# An antibody Fv against a response regulatory domain

The target was a response regulatory domain-containing protein from the PVC group.

Target sequence: MNEKILIIDDDIDVIEATKVVLGTKGYQVFSAVNKQEGFERVEGVVPDLIIMDVMMERMNDGIDLTRKLKQDSRYQRIPILMLTAVGQVTGFKFHVGEDDNFWLPVDDYCTKPLSLEVLLSKVEKLLHSAGKK

Starting Fv: VH: DVQLQESGPSLVKPSQTLSLTCSVTGDPRAVDYLSWIRKFPGNRLEYMGYVSYSGKTNYNPSLKSRISITRDTSKNQYYLDLNSVTTEDTATYYCANQPLFYWGQGTLVTVSA VL: DIVLTQSPATLSVTPGNSVSLSCRASQSVDDFLHWYQQKSHESPRLLIKAASYLASGIPSRFSGSGSGTDFTLSINSVETEDFGMYFCQQNYDYPLTFGGGTKLEIK

Predicted complex (target, then binder):
């Protein structure tokens, strides 16, 4: 089993920790450290799931890239797990499922600082929903 | 919920360093990026910069190398240092989370000889 | 820096009437434009996020519209607690910037 997961985050420590945990479950993990590299890796890898940090080089880079991907018919079905602070979640009302008061259409989110157990659980759930139905 | 509160001296002499603390209570995980903003007499607001959870910073170019924003991860405290202040730095100083949805109460700092 | 120009600088209104406040950006900020209310001796209070989304706990008489460079905050049937300063703020690009404010006062 070798689902491809792309993590887009400018924090190298988050990238390395996530690669270790996801690697133990047999996932192929790719990484990018900014919005431009992130898009190029989506094109080159066509991952089965994207883990997206909200803020990278610019404060809205994760939001901009998510919007770009969700508007592109080639990539709009790739689930996106957003990494964010709790305050951003409560302030923006991220779209999860059928929430009517959403600002950004993400598939799920994880709060920082990351619980790697929670991250893994959400990754497994999203991959199951997207790939096996 | 998160609560932010600024603390520090209310009076600083010109040429000294203005040093403020922002204390985060409630859910400390609610702050990924912590920003400082100041409001001058006359109601002009200026964004000063941020520090992220990982220690990355971004400063308003108008403050050049005078500004330093840091974090003590063990205390959920954030610090603003502004060097070589003048009377033009008299303002009410706020800390806030990104994207500025939760603000502290503000603390007035007067720079006067 | 992205300049936000608010107009009018002062707006006098009789309670019960409706008003609109303008914010114009020097370049497109997409929908990364927020509105705040600030009363005397208080910190700014978020009213509208992302141009048009009402913040939690804010009365429905407040609404926002616009995208790109031209934005409007509307208050339907102004109440006495609505008087104070109103600021727009962009987080499209660093440094974040604020408008000069509109003072809403009783006529």
């Amino acid at each position: 089993m070798n689902e491809k997961i792309l993590i887009i985050d400018d924090d190298i420590d988050v990238i390395e920790a996530t690669k270790v945990v996801l690697g133990t479950k047999g996932y192929q993990v790719f990484s990018a450290v900014n919005k431009q590299e992130g898009f190029e890796r989506v094109e080159g890898v066509v991952p089965d799931l994207i883990i997206m940090d909200v803020m990278m080089e610019r404060m809205n880079d994760g939001i901009d890239l998510t919007r770009k991907l969700k508007q592109d018919s080639r990539y709009q079905r790739i689930p996106i797990l957003m990494l964010t602070a709790v305050g951003q979640v409560t302030g923006f009302k991220f779209h999860v499922g059928e929430d009517d008061n959403f600002w950004l259409p993400v598939d799920d989110y994880c709060t920082k600082p990351l619980s790697l157990e929670v991250l893994l659980s959400k990754v497994e759930k999203l991959l199951h929903s997207a790939g096996k139905k | 919920d998160v609560q932010l509160q600024e603390s520090g001296p209310s009076l600083v002499k010109p040429s000294q360093t203005l040093s403020l603390t922002c204390s985060v209570t409630g859910d400390p995980r609610a702050v990924d990026y912590l920003s400082w903003i100041r409001k001058f007499p006359g109601n002009r607001l200026e964004y000063m910069g941020y520090v992220s959870y990982s220690g990355k910073t971004n400063y308003n170019p108008s403050l050049k190398s005078r500004i330093s924003i840091t974090r003590d991860t063990s205390k959920n405290q954030y610090y603003l240092d502004l060097n070589s202040v003048t009377t033009e730095d008299t303002a009410t100083y706020y800390c806030a989370n990104q994207p500025l949805f939760y603000w502290g109460q503000g603390t007035l700092v007067t720079v006067s000889a | 820096d992205i300049v936000l120009t608010q107009s009018p600088a002062t707006l006098s209104v009789t309670p019960g009437n409706s008003v609109s406040l303008s914010c114009r950006a020097s370049q497109s900020v997409d929908d990364f434009l927020h509105w705040y209310q600030q009363k005397s001796h208080e910190s700014p209070r978020l009213l509208i996020k992302a141009a048009s989304y009402l913040a939690s706990g804010i009365p429905s008489r407040f609404s926002g519209s616009g995208s790109g460079t031209d934005f409007t905050l509307s208050i339907n049937s102004v109440e006495t607690e609505d008087f104070g300063m109103y600021f727009c703020q962009q987080n499209y690009d660093y440094p974040l910037t604020f408008g000069g404010g509109t003072k809403l006062e009783i006529k």

All structures and binding outcomes here were computed, and none was measured. Antibody residues carry H: or L: and are numbered sequentially along each chain; target residues have no prefix.

In the starting model, the heavy chain lay against M55, A85, F92 and P113, with salt bridges from H:K56 to D10 and H:D32 to K112. CDR-L3 covered R58, M59 and N60, while CDR-L1 and CDR-L2 met around W103. Each step mutated the best design so far and was compared with it.

## CDR-L1 and the surrounding loops

Step 1 combined H:Q98L + L:F32M + L:D93N. H:Q98 had grazed M59 and Q88, L:F32 had packed against N60, I63 and W103, and L:D93 had formed a salt bridge with R58. The predicted effect was negative. No reliable pose emerged, perhaps because a ring and a charge pair disappeared together.

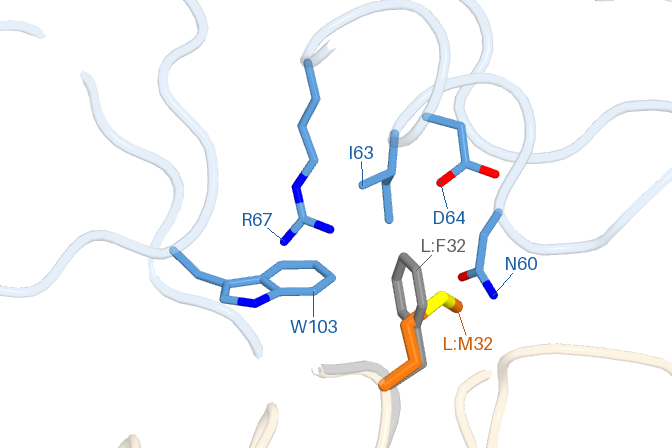
L:F32M, overlaid on the earlier pose near N60, I63 and W103, with the old side chain gray, the new one orange and target residues blue. Throughout, dashed lines are the polar contacts of just the one model drawn; the text goes by what most predictions agree on, which may be fewer bonds.

Step 2, H:K56R + H:P99V + L:Y94H, altered the salt bridge to D10, a proline skimming M59 and Q88, and a tyrosine resting on M59. The calculation disfavored it. Its placement was uncertain, so the cause remained open.

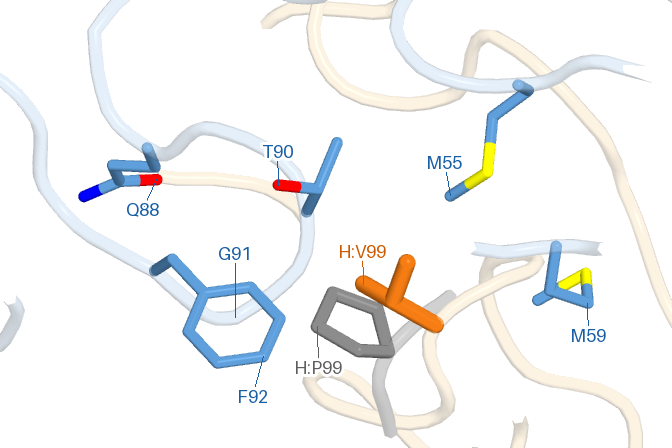
H:P99V near M55, M59 and Q88.

Step 3, H:Y33L + H:F101L + L:F32V, replaced the rings lying on M55, on F92 and on the N60/I63/W103 patch, respectively. This variant was expected to be a weaker binder. It could not be placed confidently; smaller aliphatic groups may have covered those surfaces poorly.

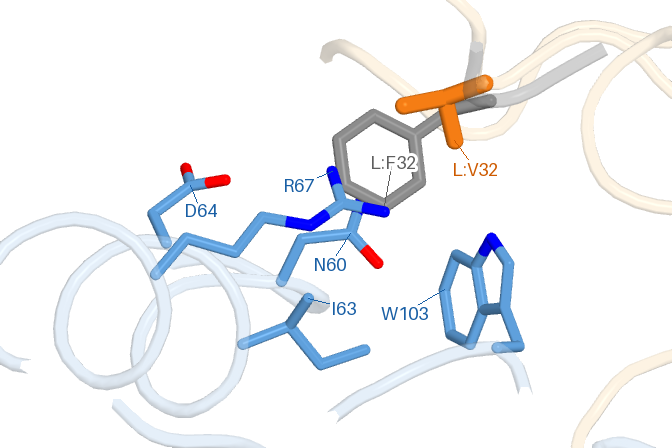
L:F32V, overlaid on the earlier pose near N60, I63 and W103.

Step 4 introduced H:Y50F + L:F32Y + L:Y53L. H:Y50 had lacked a steady contact, L:F32 had occupied its patch, and L:Y53 had packed on F102 and W103, hydrogen-bonding to the F102 backbone. The variant came out ahead in the prediction and was carried forward. H:F50 reached M55, and L:L53 retained only W103. L:Y32 kept the old packing and added a hydrogen bond to D64, plausibly a benefit of its hydroxyl.

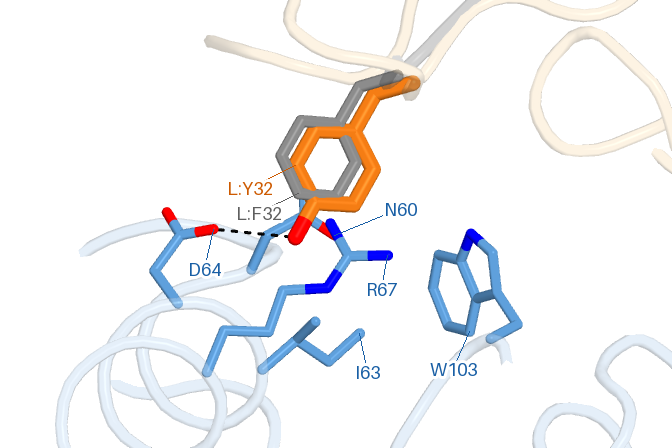
L:F32Y beside N60, I63, D64 and W103.

In step 5, H:F50I + L:D31Y + L:D93Q changed the ring on M55 and the aspartates paired with R67 and R58; L:D31 had also hydrogen-bonded to W103. The predicted effect was strongly negative. No dependable pose was found, possibly because both arginines lost their acidic partners.

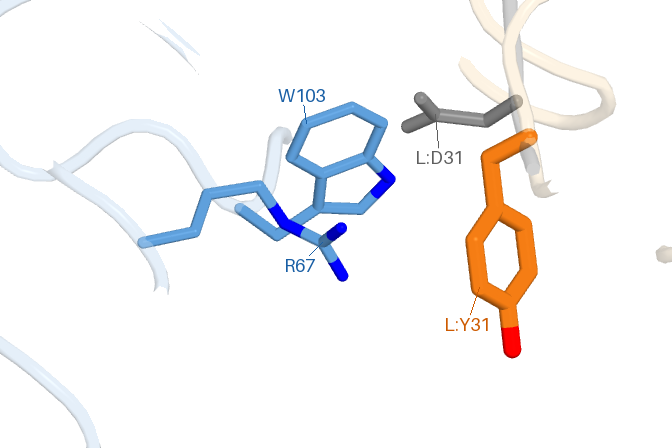
L:D31Y near R67 and W103.

## CDR-L3, CDR-H3 and their neighbors

Step 6, H:L100G + L:H34L + L:Y94F, involved residues that at this stage made no steady target contact. The calculation favored it, and it became the best design so far. L:F94 packed on R58 and M59, while the other mutated residues still lacked contacts. H:F101 and H:Y102 gained T90, and L:K49 switched its backbone hydrogen bond from G91 to Q88. Glycine may have let CDR-H3 resettle, and phenylalanine may have suited the nonpolar M59.

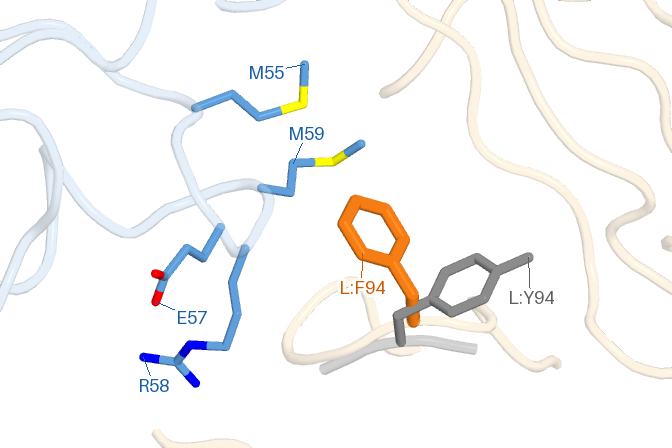
L:Y94F beside R58 and M59.

Step 7 tested H:F50Y + H:F101L + L:D93E, where the old residues had packed on M55, packed on T90 and G91, and brushed R58, respectively. It came out far behind in the prediction. H:Y50 and L:E93 kept similar contacts, but H:L101 lost G91, as did L:S56, and H:Y102 left T90. Loosening along this loop may have contributed.

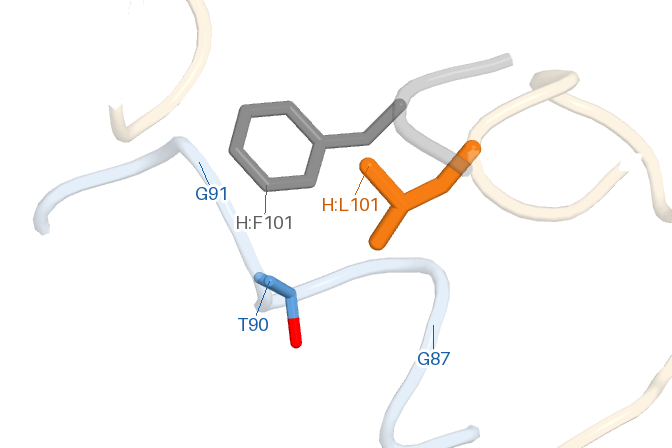
H:F101L near T90 and G91.

Step 8, H:D32F + H:F101H, replaced an aspartate against A85 and the ring on T90 and G91. A much weaker binder was expected. The pose was unresolved; added bulk at H:32 or polarity at H:101 could have been responsible.

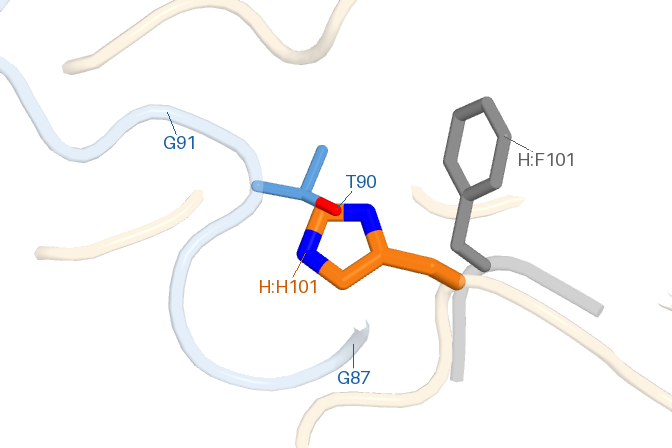
H:F101H near G87, T90 and G91.

Step 9 paired H:N97K + L:D30N. H:N97 had only just reached G87, and L:D30 had sat near the like-charged D64. The calculation strongly disfavored the pair and gave no trustworthy pose. Removing repulsion would normally help, so the long, charged lysine at the base of CDR-H3 was the likelier problem.

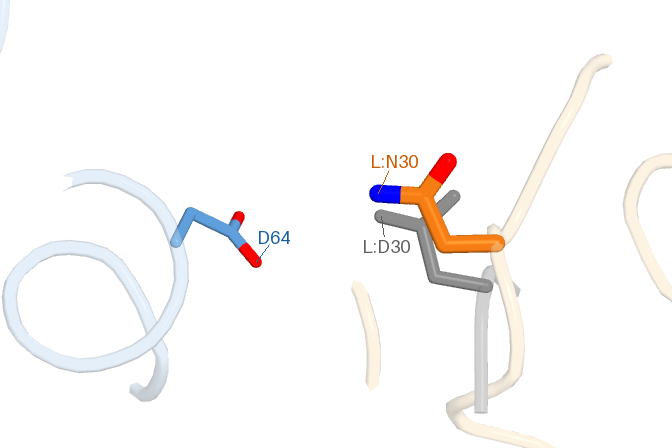
L:D30N near D64.

## CDR-L2 at F92 and W103

Step 10, H:F50L + L:L53F + L:A55V, changed the contact with M55, a leucine on F92 and W103, and an alanine on F92. The predicted effect was large and negative. H:L50 merely grazed M59, L:F53 moved to F102, and L:V55 had no steady partner. Together with H:R29 leaving P113 and H:K56 pairing with D53, this suggested a shifted fit, perhaps from crowding at F92.

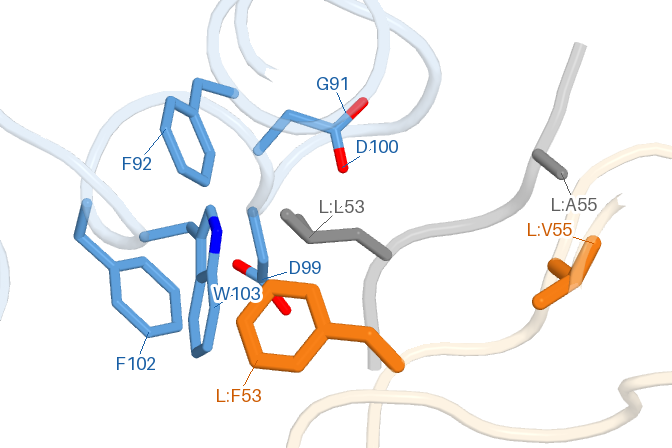
L:L53F + L:A55V near F92, F102 and W103.

Step 11 made H:A30Y + H:P99S + L:L53M. H:A30 had lightly touched V86 and G87, H:P99 had brushed G87 and Q88, and L:L53 had covered F92 and W103. Predicted binding was essentially unchanged, and the mutations were not kept. H:Y30 packed on V86 and T90, H:S99 hydrogen-bonded to the G87 backbone, and L:M53 preserved the leucine's contacts. Losing the packing of H:Y53 on P113 and H:F101 on T90 may have offset the gains.

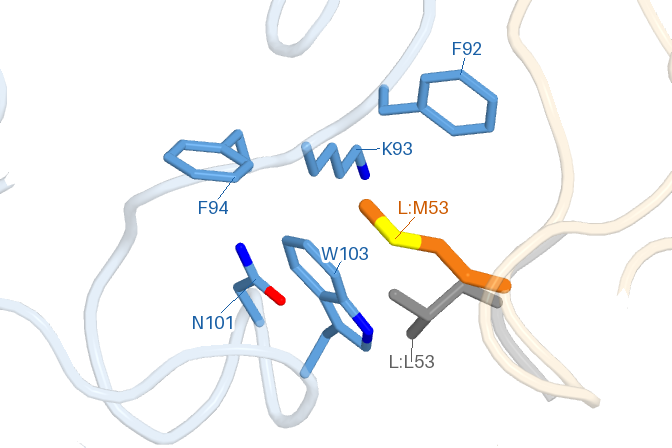
L:L53M beside F92 and W103.

Step 12, H:Y53P + H:F101E + L:L53D, replaced side chains on P113, T90/G91 and F92/W103, respectively. It fell far behind in the prediction, with no settled pose. Burying carboxylates on largely nonpolar surfaces was probably costly, and proline may have distorted CDR-H2.

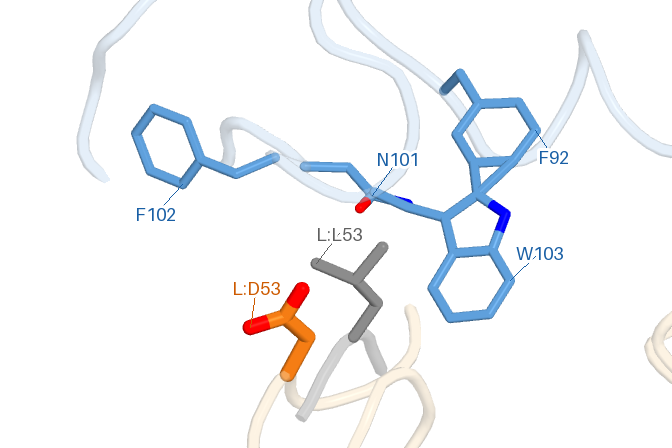
L:L53D near F92 and W103.

## Aromatic contacts at M55 and D64

Step 13 combined H:F50Y + L:Y32S + L:L34H. H:F50 had rested on M55, L:Y32 had packed on N60, I63 and D64 while hydrogen-bonding to D64, and L:L34 had no steady contact. The variant was expected to bind far more weakly. The model could not position it reliably; serine was probably too short to replace the tyrosine.

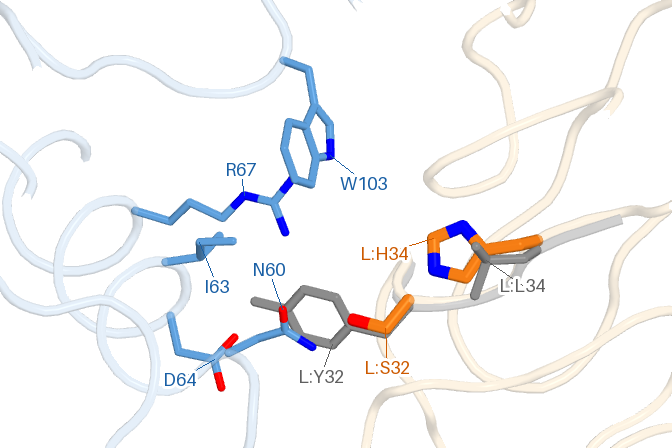
L:Y32S + L:L34H, overlaid on the earlier pose near N60, I63 and D64.

Step 14, H:Y33F + H:Q98S + H:F101I, changed residues packed on M55/M59, M59 and T90/G91, respectively. The calculation disfavored it. H:F33 held both methionines, but H:S98 and H:I101 lost steady contact, H:Y102 left T90, and L:S56 left G91. The smaller CDR-H3 side chains likely underfilled the interface.

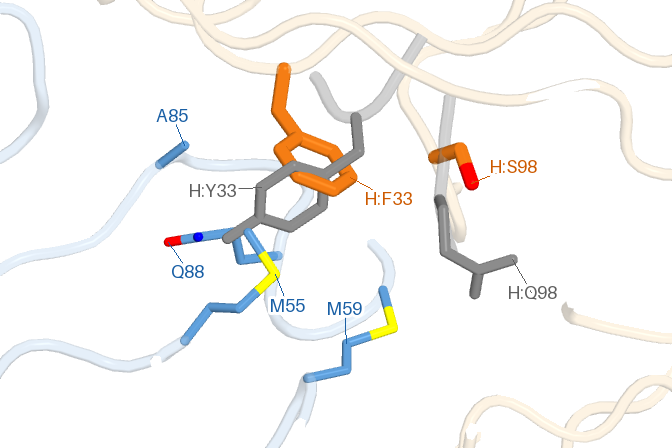
H:Y33F + H:Q98S near M55 and M59.

## The R58–N60 loop and its surroundings

Step 15 introduced L:D30K + L:Y92E. L:D30 had lain close to D64, and L:Y92 had hydrogen-bonded to R58. The predicted effect was positive, and both mutations were retained. L:K30 formed a salt bridge with D64, and L:E92 formed one with R58. Each also lay near a like charge, R58 and D64 respectively, but the attractions apparently prevailed.

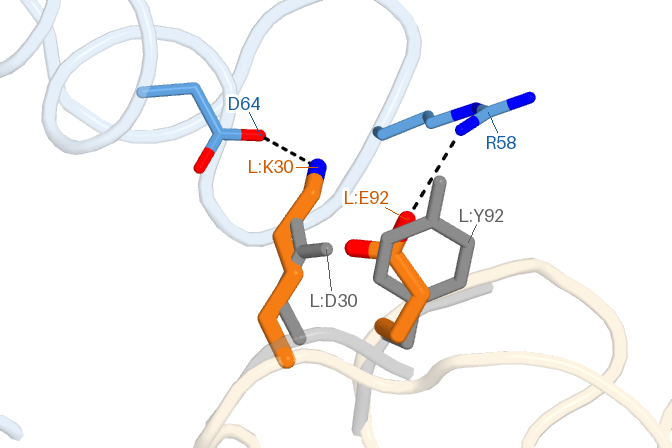
L:D30K + L:Y92E beside R58 and D64.

Step 16 applied H:Q98L + H:P99Y + L:L34H. H:Q98 had only skimmed M59 in this model, and the others had no steady contact. The variant was expected to be a stronger binder and was adopted. H:L98 packed on M59, H:Y99 spanned M59, G87 and Q88, and L:N91 gained a hydrogen bond to N60, though H:Y33 lost M59. Fuller hydrophobic packing was a plausible cause, since L:H34 made no steady contact. H:Q98L and L:L34H had each appeared in a disfavored variant, showing why a combined result cannot judge one mutation.

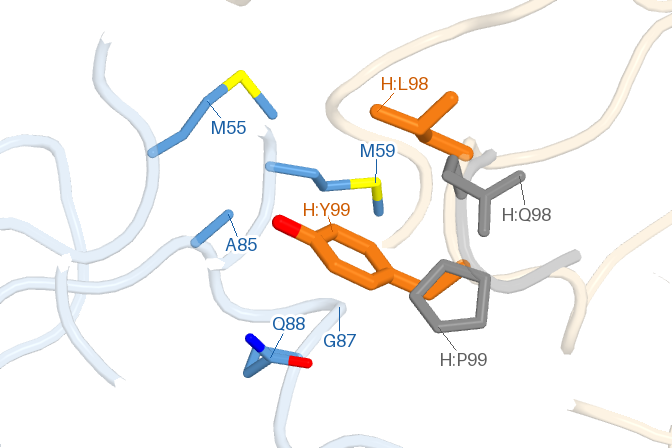
H:Q98L + H:P99Y near M59, G87 and Q88.

Step 17, H:F101V + L:D31F + L:N91Y, replaced the ring on T90 and G91, the salt bridge to R67, and an asparagine packed on M59 and hydrogen-bonded to N60. It came out behind in the prediction. H:V101 barely reached the loop, L:F31 packed on R67 and W103, and L:Y91 added F92 but kept only the backbone hydrogen bond to N60. L:Y32 also lost a hydrogen bond to R67. The new packing apparently did not repay these losses.

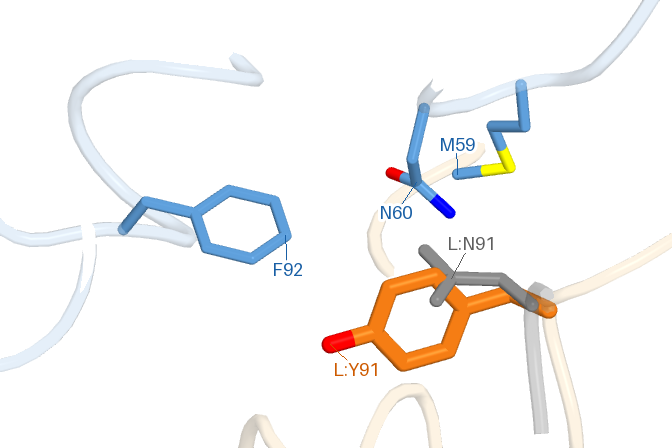
L:N91Y beside M59, N60 and F92.

## The final design

The design from step 16 was the best overall, with a confidently modelled interface and far stronger predicted binding than the start. It carried H:Y50F + H:Q98L + H:P99Y + H:L100G + L:D30K + L:F32Y + L:Y53L + L:Y92E + L:Y94F, with L:34 back at histidine.

Final Fv: VH: DVQLQESGPSLVKPSQTLSLTCSVTGDPRAVDYLSWIRKFPGNRLEYMGFVSYSGKTNYNPSLKSRISITRDTSKNQYYLDLNSVTTEDTATYYCANLYGFYWGQGTLVTVSA VL: DIVLTQSPATLSVTPGNSVSLSCRASQSVKDYLHWYQQKSHESPRLLIKAASLLASGIPSRFSGSGSGTDFTLSINSVETEDFGMYFCQQNEDFPLTFGGGTKLEIK

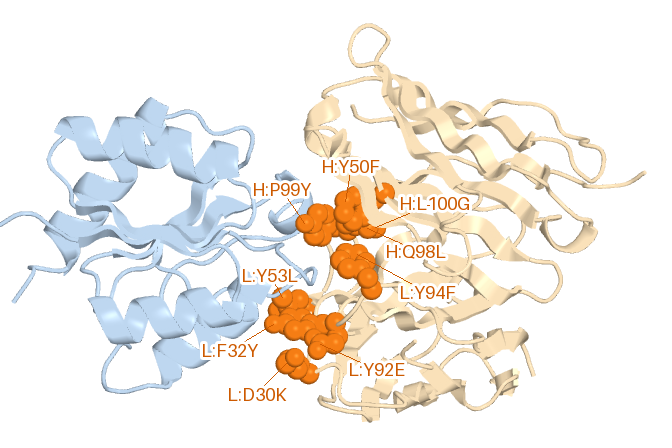
The final complex, with the target pale blue, the binder pale orange and side chains that differ from the start as orange spheres.

## What the target wants

Because mutations were never tested singly, these preferences are inferences. The predictions favored hydrophobic cover for M55 and M59, supplied by rings at H:33, H:50, H:99 and L:94 and leucines at H:98 and L:96. They favored tyrosine at L:32, packing on N60 and I63 while hydrogen-bonding to D64, and phenylalanine at H:101 against T90 and G91. F92 and W103 were suited by leucine, or possibly methionine, at L:53, with alanine at L:55.

Around this core, the predictions favored complementary charges: acids at L:31 for R67 and at L:92 and L:93 for R58, and lysines at L:30 for D64 and H:56 for D10. Changes to avoid, each seen only in disfavored variants, were replacing H:F101, removing the ring at L:32 or H:50, neutralizing L:D31 or L:D93, and placing an acid against F92 and W103.